Designing a minibinder against a SnoaL-like protein

The target is a SnoaL-like domain-containing protein from Sphingomonadaceae. The binding site lies mostly on its beta strands, where aromatic and aliphatic side chains sit among charged ones, and extends into nearby loops.

Target sequence: MKRSHLCLPVAGNNVAGKRGTRQGLRRVLAAGVSLMAALTISQTALAGTPAADANVKLVQTFLADVRVATFQHHDPKEIRSVSERYISGDYVQHSAGMEPGRDGYIDSMVKLAKGPEAGGPPMPPIEDLYWIADGDKVVWVSRIQLPGQDKPEFMFNMMRIQNGKIVEHWGK

The starting binder has 82 residues and four helices: MSAMEEFFEEMGLDEETKEVVRRILGRIFRALVDVAKGERTLSSEGLGEYIKENIDKFEEVADAYEEKPDEAFEFLKEFARR

Co-folded model of the target and the binder:
């Protein structure tokens, strides 16, 4: 069989795939990083009752511990240990771009935890602006500088707390 | 669909939870007015200065939230780009 120097058609760029990939990465980073915003600022909470204050502190402590495990220690076993300590096995995630359940959260954080030597991302700059407790819900608003964007974005995150555990999360 | 309702849908809120978030947004607007008055500090120095320089607008929008929540929410989105 003769080998010819045919110009084979170059596979066209899959615009939907590129856009979907970029959007998927942005959604995973935003969801994962929004849960880590507490390490930047913790003093502006709008809590009013001892129970509400305890729920805010629970979420803040979780976020601080999981960030250290992810971006300082790069340790998948520590990420799982921290996550299982604070997050219920019945955990429900409403944020787009994350796999469901507590294991989906853990898998997302492990992807972020590769460390710079393995090509893992640095933690994006994050500012915690406000903390609000409302019944069993904790809300925090933050501002994040995502890679590839020239302006920061606001994030609105809410968690439901039940029996001293995180049972549900919404985020945008 | 309004921008606020899009925000609720993107968050995956059911109807009961939408009411919780509506209440929380109102508390956020009041907190921003408190920043403008110097009664609360904001960790972002640049945002804090902008809010103080625009106190009349933040008060107007916070007062309007109960009556015209979609217009107030649109302002919040524009503010968030600062």
């Amino acid at each position: 069989m003769k080998r010819s120097h045919l110009c084979l058609p170059v596979a066209g760029n899959n615009v939907a795939g590129k856009r979907g990939t970029r959007q998927g990465l942005r959604r995973v980073l935003a969801a994962g990083v929004s849960l880590m915003a507490a390490l930047t600022i913790s003093q502006t909470a709008l809590a009013g009752t001892p129970a509400a204050d305890a729920n805010v502190k629970l979420v803040q402590t979780f976020l601080a511990d999981v960030r250290v495990a992810t971006f300082q220690h790069h340790d998948p076993k520590e990420i799982r240990s921290v996550s299982e300590r604070y997050i219920s096995g019945d955990y429900v995630q409403h944020s787009a771009g994350m796999e469901p359940g507590r294991d989906g959260y853990i898998d997302s954080m492990v992807k972020l935890a590769k460390g710079p030597e393995a090509g893992g991302p640095p933690m994006p700059p994050i500012e915690d602006l406000y903390w609000i407790a409302d019944g069993d819900k904790v809300v925090w608003v933050s501002r994040i500088q995502l890679p590839g964007q020239d302006k920061p974005e606001f994030m609105f995150n809410m968690m439901r707390i039940q029996n001293g555990k995180i049972v549900e999360h919404w985020g945008k | 669909m309004s921008a606020m309702e899009e925000f609720f849908e993107e968050m995956g809120l059911d109807e009961e939870t939408k009411e919780v978030v509506r209440r929380i947004l109102g508390r956020i607007f009041r907190a921003l007015v408190d920043v403008a008055k110097g009664e609360r500090t904001l960790s972002s120095e640049g945002l804090g200065e902008y809010i103080k320089e625009n106190i009349d607008k933040f008060e107007e929008v916070a007062d309007a939230y109960e009556e015209k929540p979609d217009e107030a929410f649109e302002f919040l989105k524009e503010f968030a780009r600062r």

At the start, binder helix 1 lies against target F156, W170 and K172, while helix 2 runs across target Y130, I132, D134, V139, F156, M158 and W170. All structures and changes in binding described here come from computation, not experiment. Each step makes one or more substitutions in the reference, the best design so far, and is compared with it.

Step 1. What happens with R to E at position 23 and E to V at position 59? Result: Predicted affinity falls sharply, and the starting design remains the reference. Binder R23, in helix 2, forms a salt bridge with target D134, while E59, in helix 3, has no lasting contact. The variant cannot be placed reliably on the target. Repulsion between the new glutamate and D134 is a plausible cause, though the two substitutions are not tested apart.

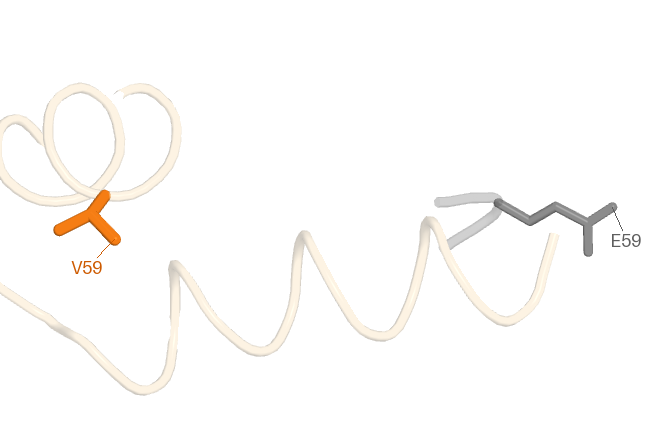
E to V at position 59, overlaid on the earlier pose, with the old side chain gray and the new one orange; target residues, blue in close-ups, are too distant to appear here. Throughout, dashed lines are the polar contacts of just the one model drawn; the text follows the consensus of the predictions, so the two can differ.

Step 2. How does I to T at position 24 affect binding? Result: The variant is expected to be a much weaker binder and is dropped. Binder I24, in helix 2, rests against target D134, V139 and F156. Threonine keeps V139 and reaches I132 but loses the other two. A smaller, more polar side chain probably fills this largely hydrophobic spot poorly.

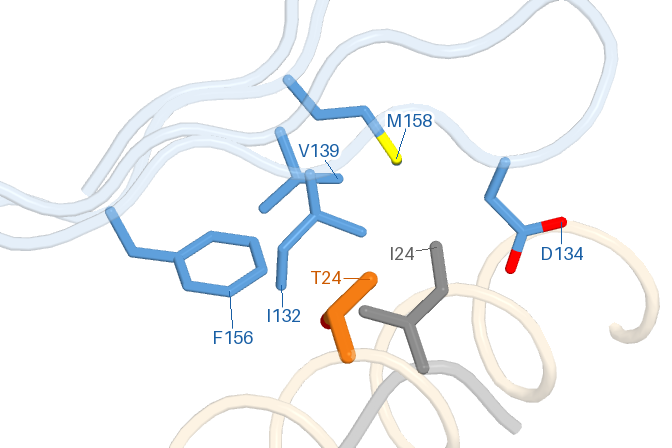
I to T at position 24, with target I132, D134, V139, F156 and M158.

Step 3. What follows from R to M at position 27 and R to E at position 40? Result: Predicted binding is greatly reduced, so the reference stands. In helix 2, binder R27 lies against target I132, hydrogen-bonds to the A133 backbone and pairs with D134. Binder loop residue R40 touches target L46. No dependable bound arrangement emerges for the variant. Methionine cannot reproduce arginine's polar bonds, but the charge reversal at 40 may also contribute.

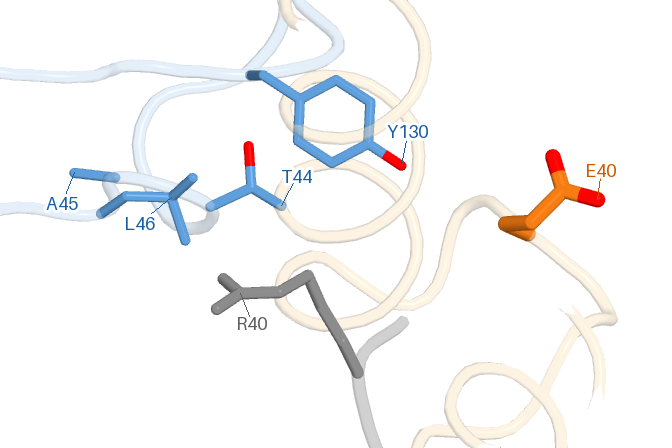
R to E at position 40, overlaid on the earlier pose, with target T44, A45, L46 and Y130.

Step 4. What does L to H at position 42 do? Result: Predicted affinity rises, and this variant becomes the reference. Binder L42, in a loop, only grazes target L129, whereas histidine both lies against target Y130 and hydrogen-bonds to it. A polar ring suits tyrosine, which offers an aromatic face and a hydroxyl. That pairing seems to outweigh the hydrogen bonds lost by neighbouring binder residues S43 and S44.

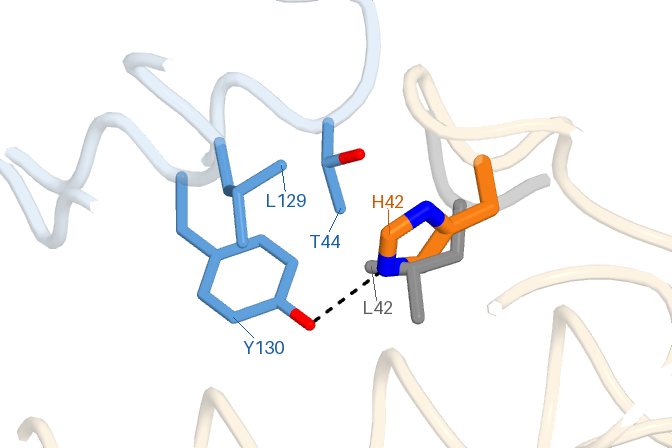
L to H at position 42, with target T44, L129 and Y130.

Step 5. What about T to N at position 17, S to N at position 44 and V to A at position 61? Result: Predicted binding is improved, and all three are carried forward. In helix 2, binder N17 keeps threonine's contacts with target M158 and W170 and adds a hydrogen bond to K137. Binder N44 hydrogen-bonds from its loop to target E127, which serine only brushed. Position 61, in helix 3, stays out of the interface. The amides' new bonds probably explain the gain, but no single substitution can be credited.

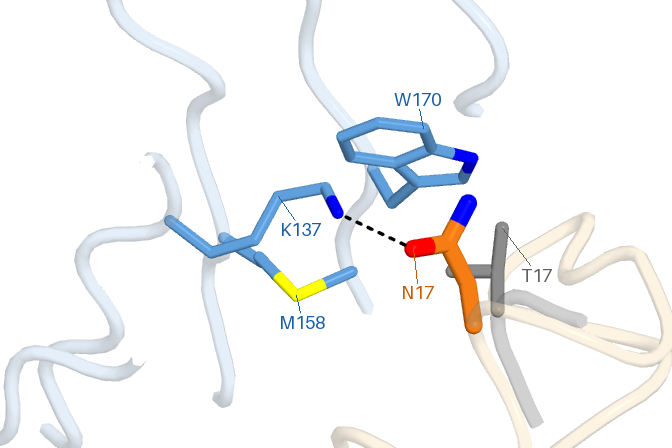
T to N at position 17, with target K137, M158 and W170.

Step 6. How does the design respond to L to I at position 13 and N to V at position 17? Result: Predicted affinity falls steeply, and neither is kept. Binder loop residue 13 still meets target W170, and V17 still meets M158 and W170, but valine's side chain cannot hydrogen-bond to K137. The binder also shifts, and its H42 loses the hydrogen bond to target Y130. Both the missing amide and the altered branching at 13 could be responsible.

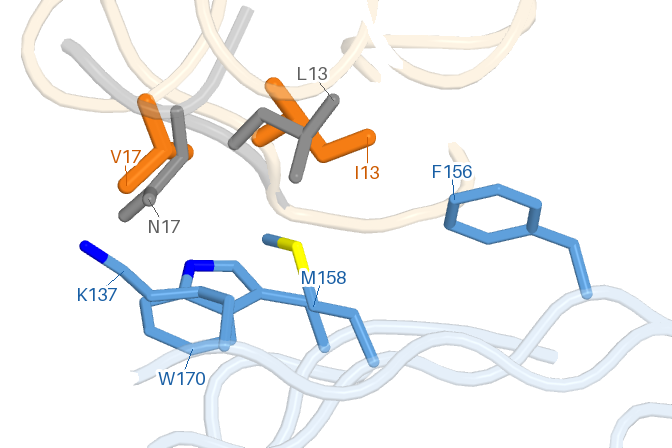
N to V at position 17 and L to I at position 13, with the old binder overlaid on the new pose beside target K137, F156, M158 and W170.

Step 7. What comes of M to G at position 11 and L to V at position 47? Result: A far weaker binder is expected, and the reference is retained. Binder M11, in helix 1, covers target F156, W170 and G171, while L47, in helix 3, leans on target R143. Their replacements make only glancing contact, and the binder moves. Lost nonpolar surface is a likely cause, and glycine may also loosen the helix.

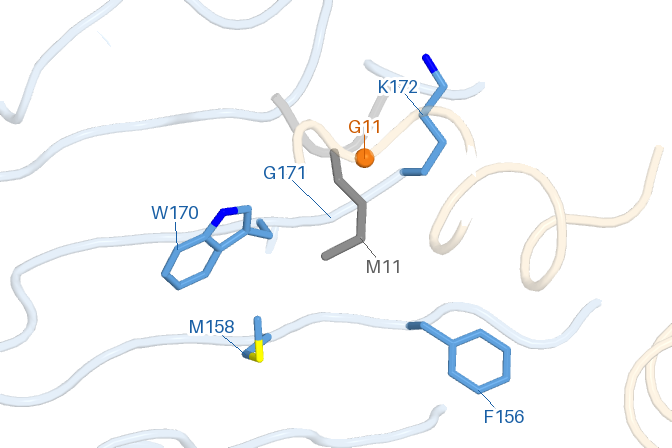
M to G at position 11, with target F156, M158, W170, G171 and K172.

Step 8. What is the effect of E to D at position 16 and V to A at position 21? Result: Predicted binding is essentially unchanged, and the pair is not adopted. Both positions are in helix 2. Shortening the acid at 16 gives up only a faint contact with target K137. Binder A21 meets target F156 where valine met M158, and binder L13 now reaches M158. Such local rearrangement may compensate for the smaller side chain.

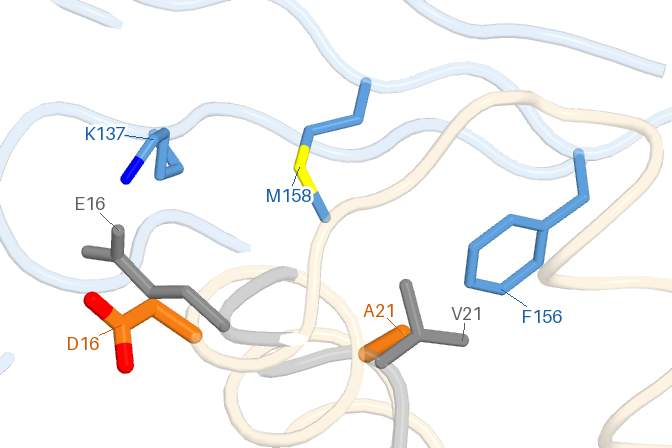
V to A at position 21 and E to D at position 16, with target K137, F156 and M158.

Step 9. How does N to F at position 17 fare? Result: Predicted binding is much reduced, so asparagine stays. Binder N17 hydrogen-bonds to target K137 while lying against M158 and W170. With phenylalanine, the binder's placement becomes uncertain. The ring cannot supply that bond and may be too bulky for the space, despite its hydrophobic neighbours.

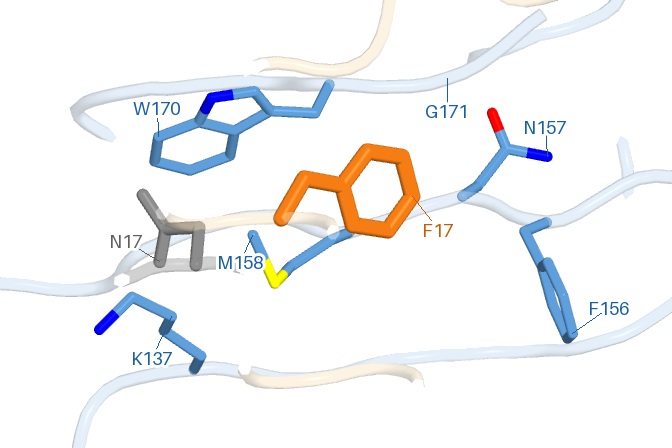
N to F at position 17, with target K137, F156, N157, M158, W170 and G171.

Step 10. What happens with E to Y at position 10, R to S at position 40 and F to I at position 79? Result: Predicted affinity falls, and all three are discarded. In helix 1, binder Y10 still touches target K172 but lacks glutamate's salt bridge. Binder S40 loses arginine's hydrogen bond to the target Q43 backbone, and I79, in helix 4, loses phenylalanine's contact with target F154. The binder settles differently, and any of these losses could contribute.

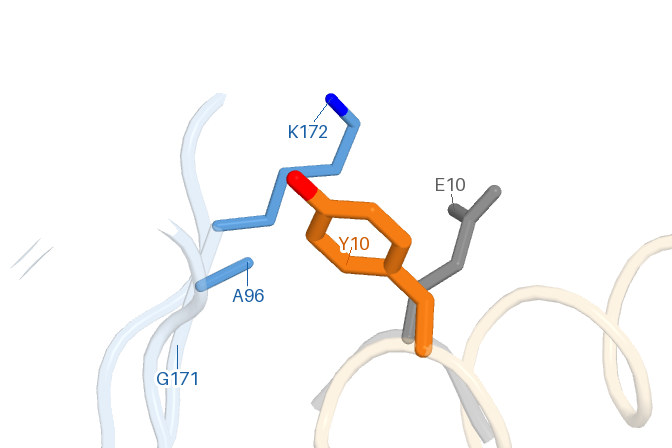
E to Y at position 10, with the old binder overlaid on the new pose beside target A96, G171 and K172.

Step 11. What does R to G at position 27 do? Result: This is expected to be a weaker binder, so arginine is kept. In the reference, binder R27 rests on target L46 and I132 and hydrogen-bonds to the A133 backbone. Glycine merely skims target I41 and Q43. This lone substitution suggests that arginine's long chain and polar tip are useful here, although glycine's low helix propensity may add to the cost.

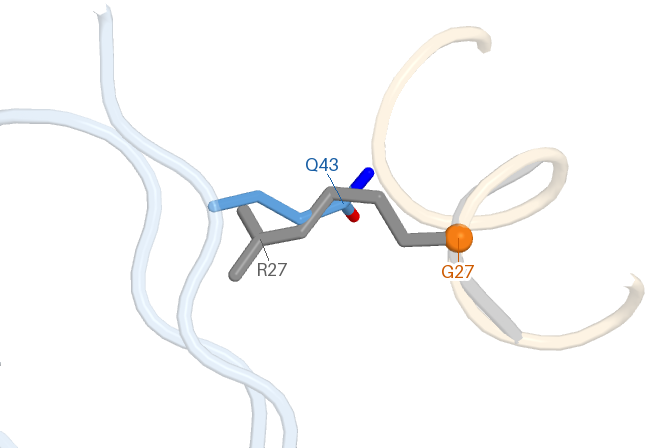
R to G at position 27, with the old binder overlaid on the new pose beside target Q43.

Step 12. What follows from R to K at position 23 and F to L at position 79? Result: Predicted binding is reduced, and the reference holds. Binder K23 preserves the salt bridge with target D134, but L79 leaves target F154 and the binder shifts. The echo of step 10 suggests that an aromatic ring at 79 suits F154, although neither step changes that position alone.

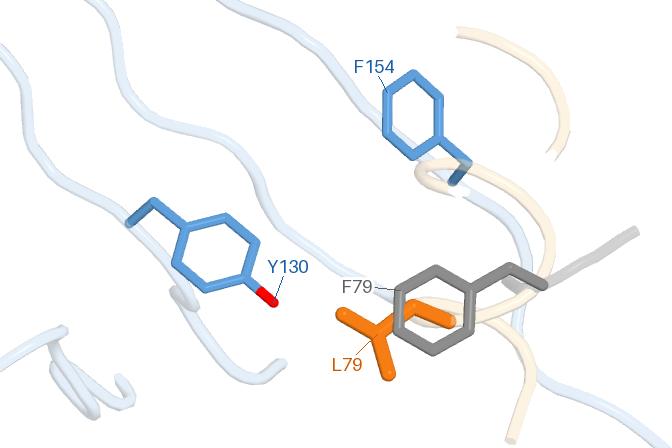
F to L at position 79, with target Y130 and F154.

Step 13. How do A to I at position 31 and E to K at position 39 affect binding? Result: The variant is expected to be a stronger binder and becomes the reference. Binder A31, in helix 2, has no stable contact, whereas isoleucine reaches target Y130 and I132. Binder I24 also gains contact with target F156. Loop position 39 engages the target neither before nor after. Added hydrophobic contact at 31 is the likelier explanation, but an effect of the charge reversal cannot be excluded.

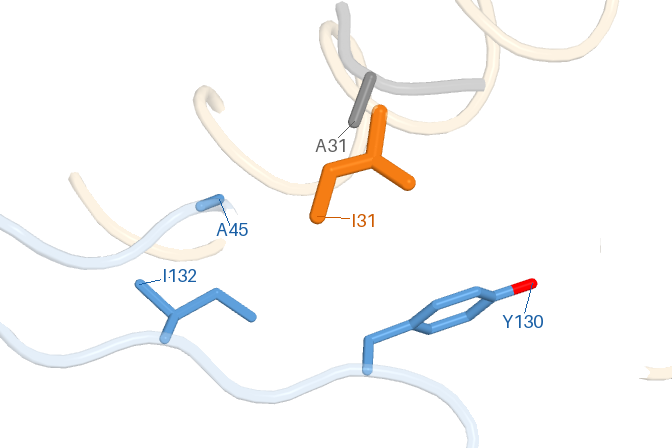
A to I at position 31, with target A45, Y130 and I132.

Step 14. What about K to R at position 18? Result: Predicted affinity stays about level, and lysine is retained. Neither side chain at this helix 2 position makes a persistent contact with the target. Both are positively charged, so the interface presumably feels little difference.

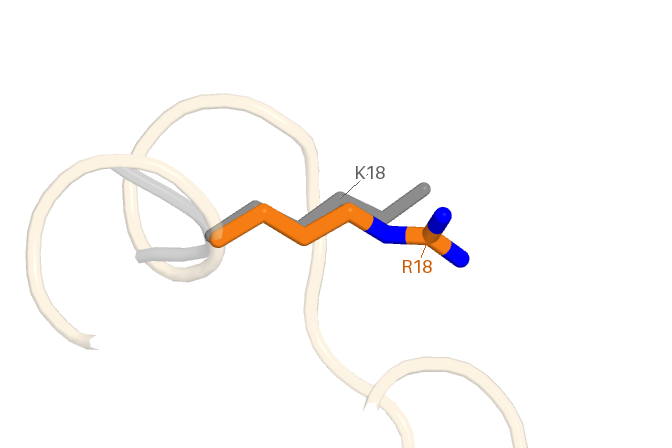
K to R at position 18, with no target residue near enough to draw.

Step 15. What comes of R to V at position 23, I to M at position 28 and R to D at position 81? Result: Predicted affinity falls a long way, and none is adopted. In the reference, binder R23 pairs with target D134, I28 in helix 2 sits against target I132, and R81 in helix 4 brushes target K151. The variant has no trustworthy modelled placement. Loss of the salt bridge would fit step 1, but the other substitutions may share the blame.

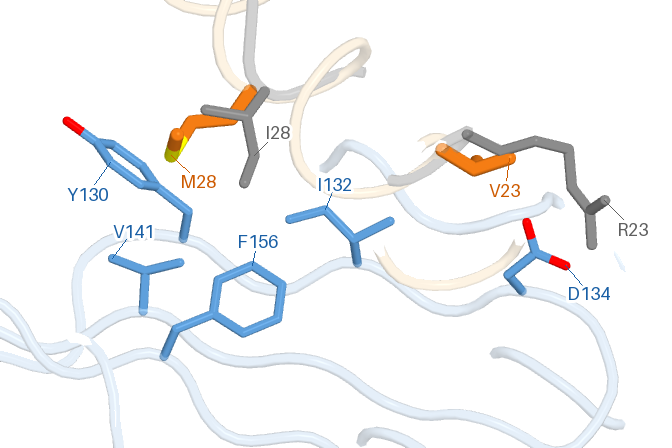
I to M at position 28 and R to V at position 23, overlaid on the earlier pose, with target Y130, I132, D134, V141 and F156.

Step 16. What is the effect of L to K at position 25? Result: Predicted binding is reduced, and leucine stays. Binder L25, in helix 2, only grazes target F156, and lysine finds no regular partner. So small a change in contacts does not readily explain the outcome. A charge may be unwelcome beside the hydrophobic patch or within the binder's own fold.

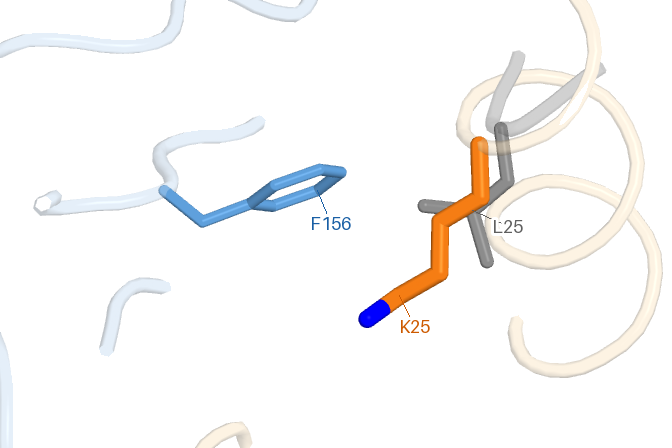
L to K at position 25, with target F156.

Step 17. How does the design respond to I to M at position 24 and R to K at position 82? Result: A weaker binder is expected, and the reference is kept. Binder M24 adds contacts with target A133 and K137 but loses F156, while binder I31 parts from target I132. The binder's terminal residue 82 keeps its backbone hydrogen bond to target R143. As in step 2, isoleucine's fit against F156 seems to matter, though the change at 24 is not isolated here.

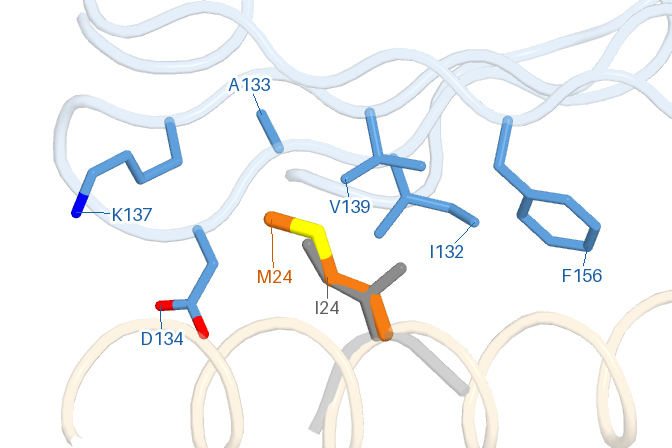
I to M at position 24, with target I132, A133, D134, K137, V139 and F156.

The best design overall is the one from step 13, which differs from the start by carrying N17, I31, K39, H42, N44 and A61. It is predicted to bind far more strongly than the starting design, and its interface is modelled with confidence.

Final sequence: MSAMEEFFEEMGLDEENKEVVRRILGRIFRILVDVAKGKRTHSNEGLGEYIKENIDKFEEAADAYEEKPDEAFEFLKEFARR

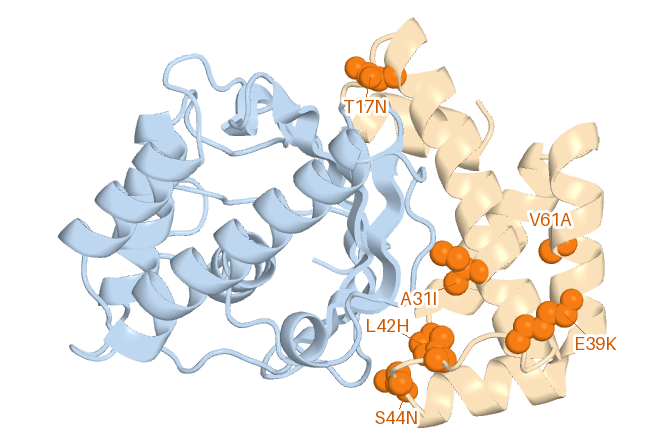
The whole final complex, with the target pale blue, the binder pale orange and the side chains that differ from the start as orange spheres.

What does this target want from a binder? The predictions favor a hydrophobic face laid across its strands. Binder F7, M11 and L13 cover the region of target F156 and W170, while binder V21, I24, I28 and I31 extend that cover over target M158, V139, I132 and Y130. Isoleucine is the preferred residue among those tried at 24, and an aromatic ring at 79 appears to suit target F154.

Around that face, the predictions favor matched polar partners. Binder R23 and R27 pair with target D134, and binder E10 with target K172. Asparagines at 17 and 44 hydrogen-bond to target K137 and E127 respectively. Histidine at 42, against target Y130, gives the one predicted gain traced to a single substitution.

Single substitutions argue against a small polar residue at 24, a bulky ring at 17, lysine at 25 and glycine at 27. With less certainty, combined substitutions argue against removing the positive charge at 23, replacing arginine at 40 or stripping the side chain from 11. Conservative changes at 16 and 18, and alanine at 21, appear to be tolerated without improving predicted binding.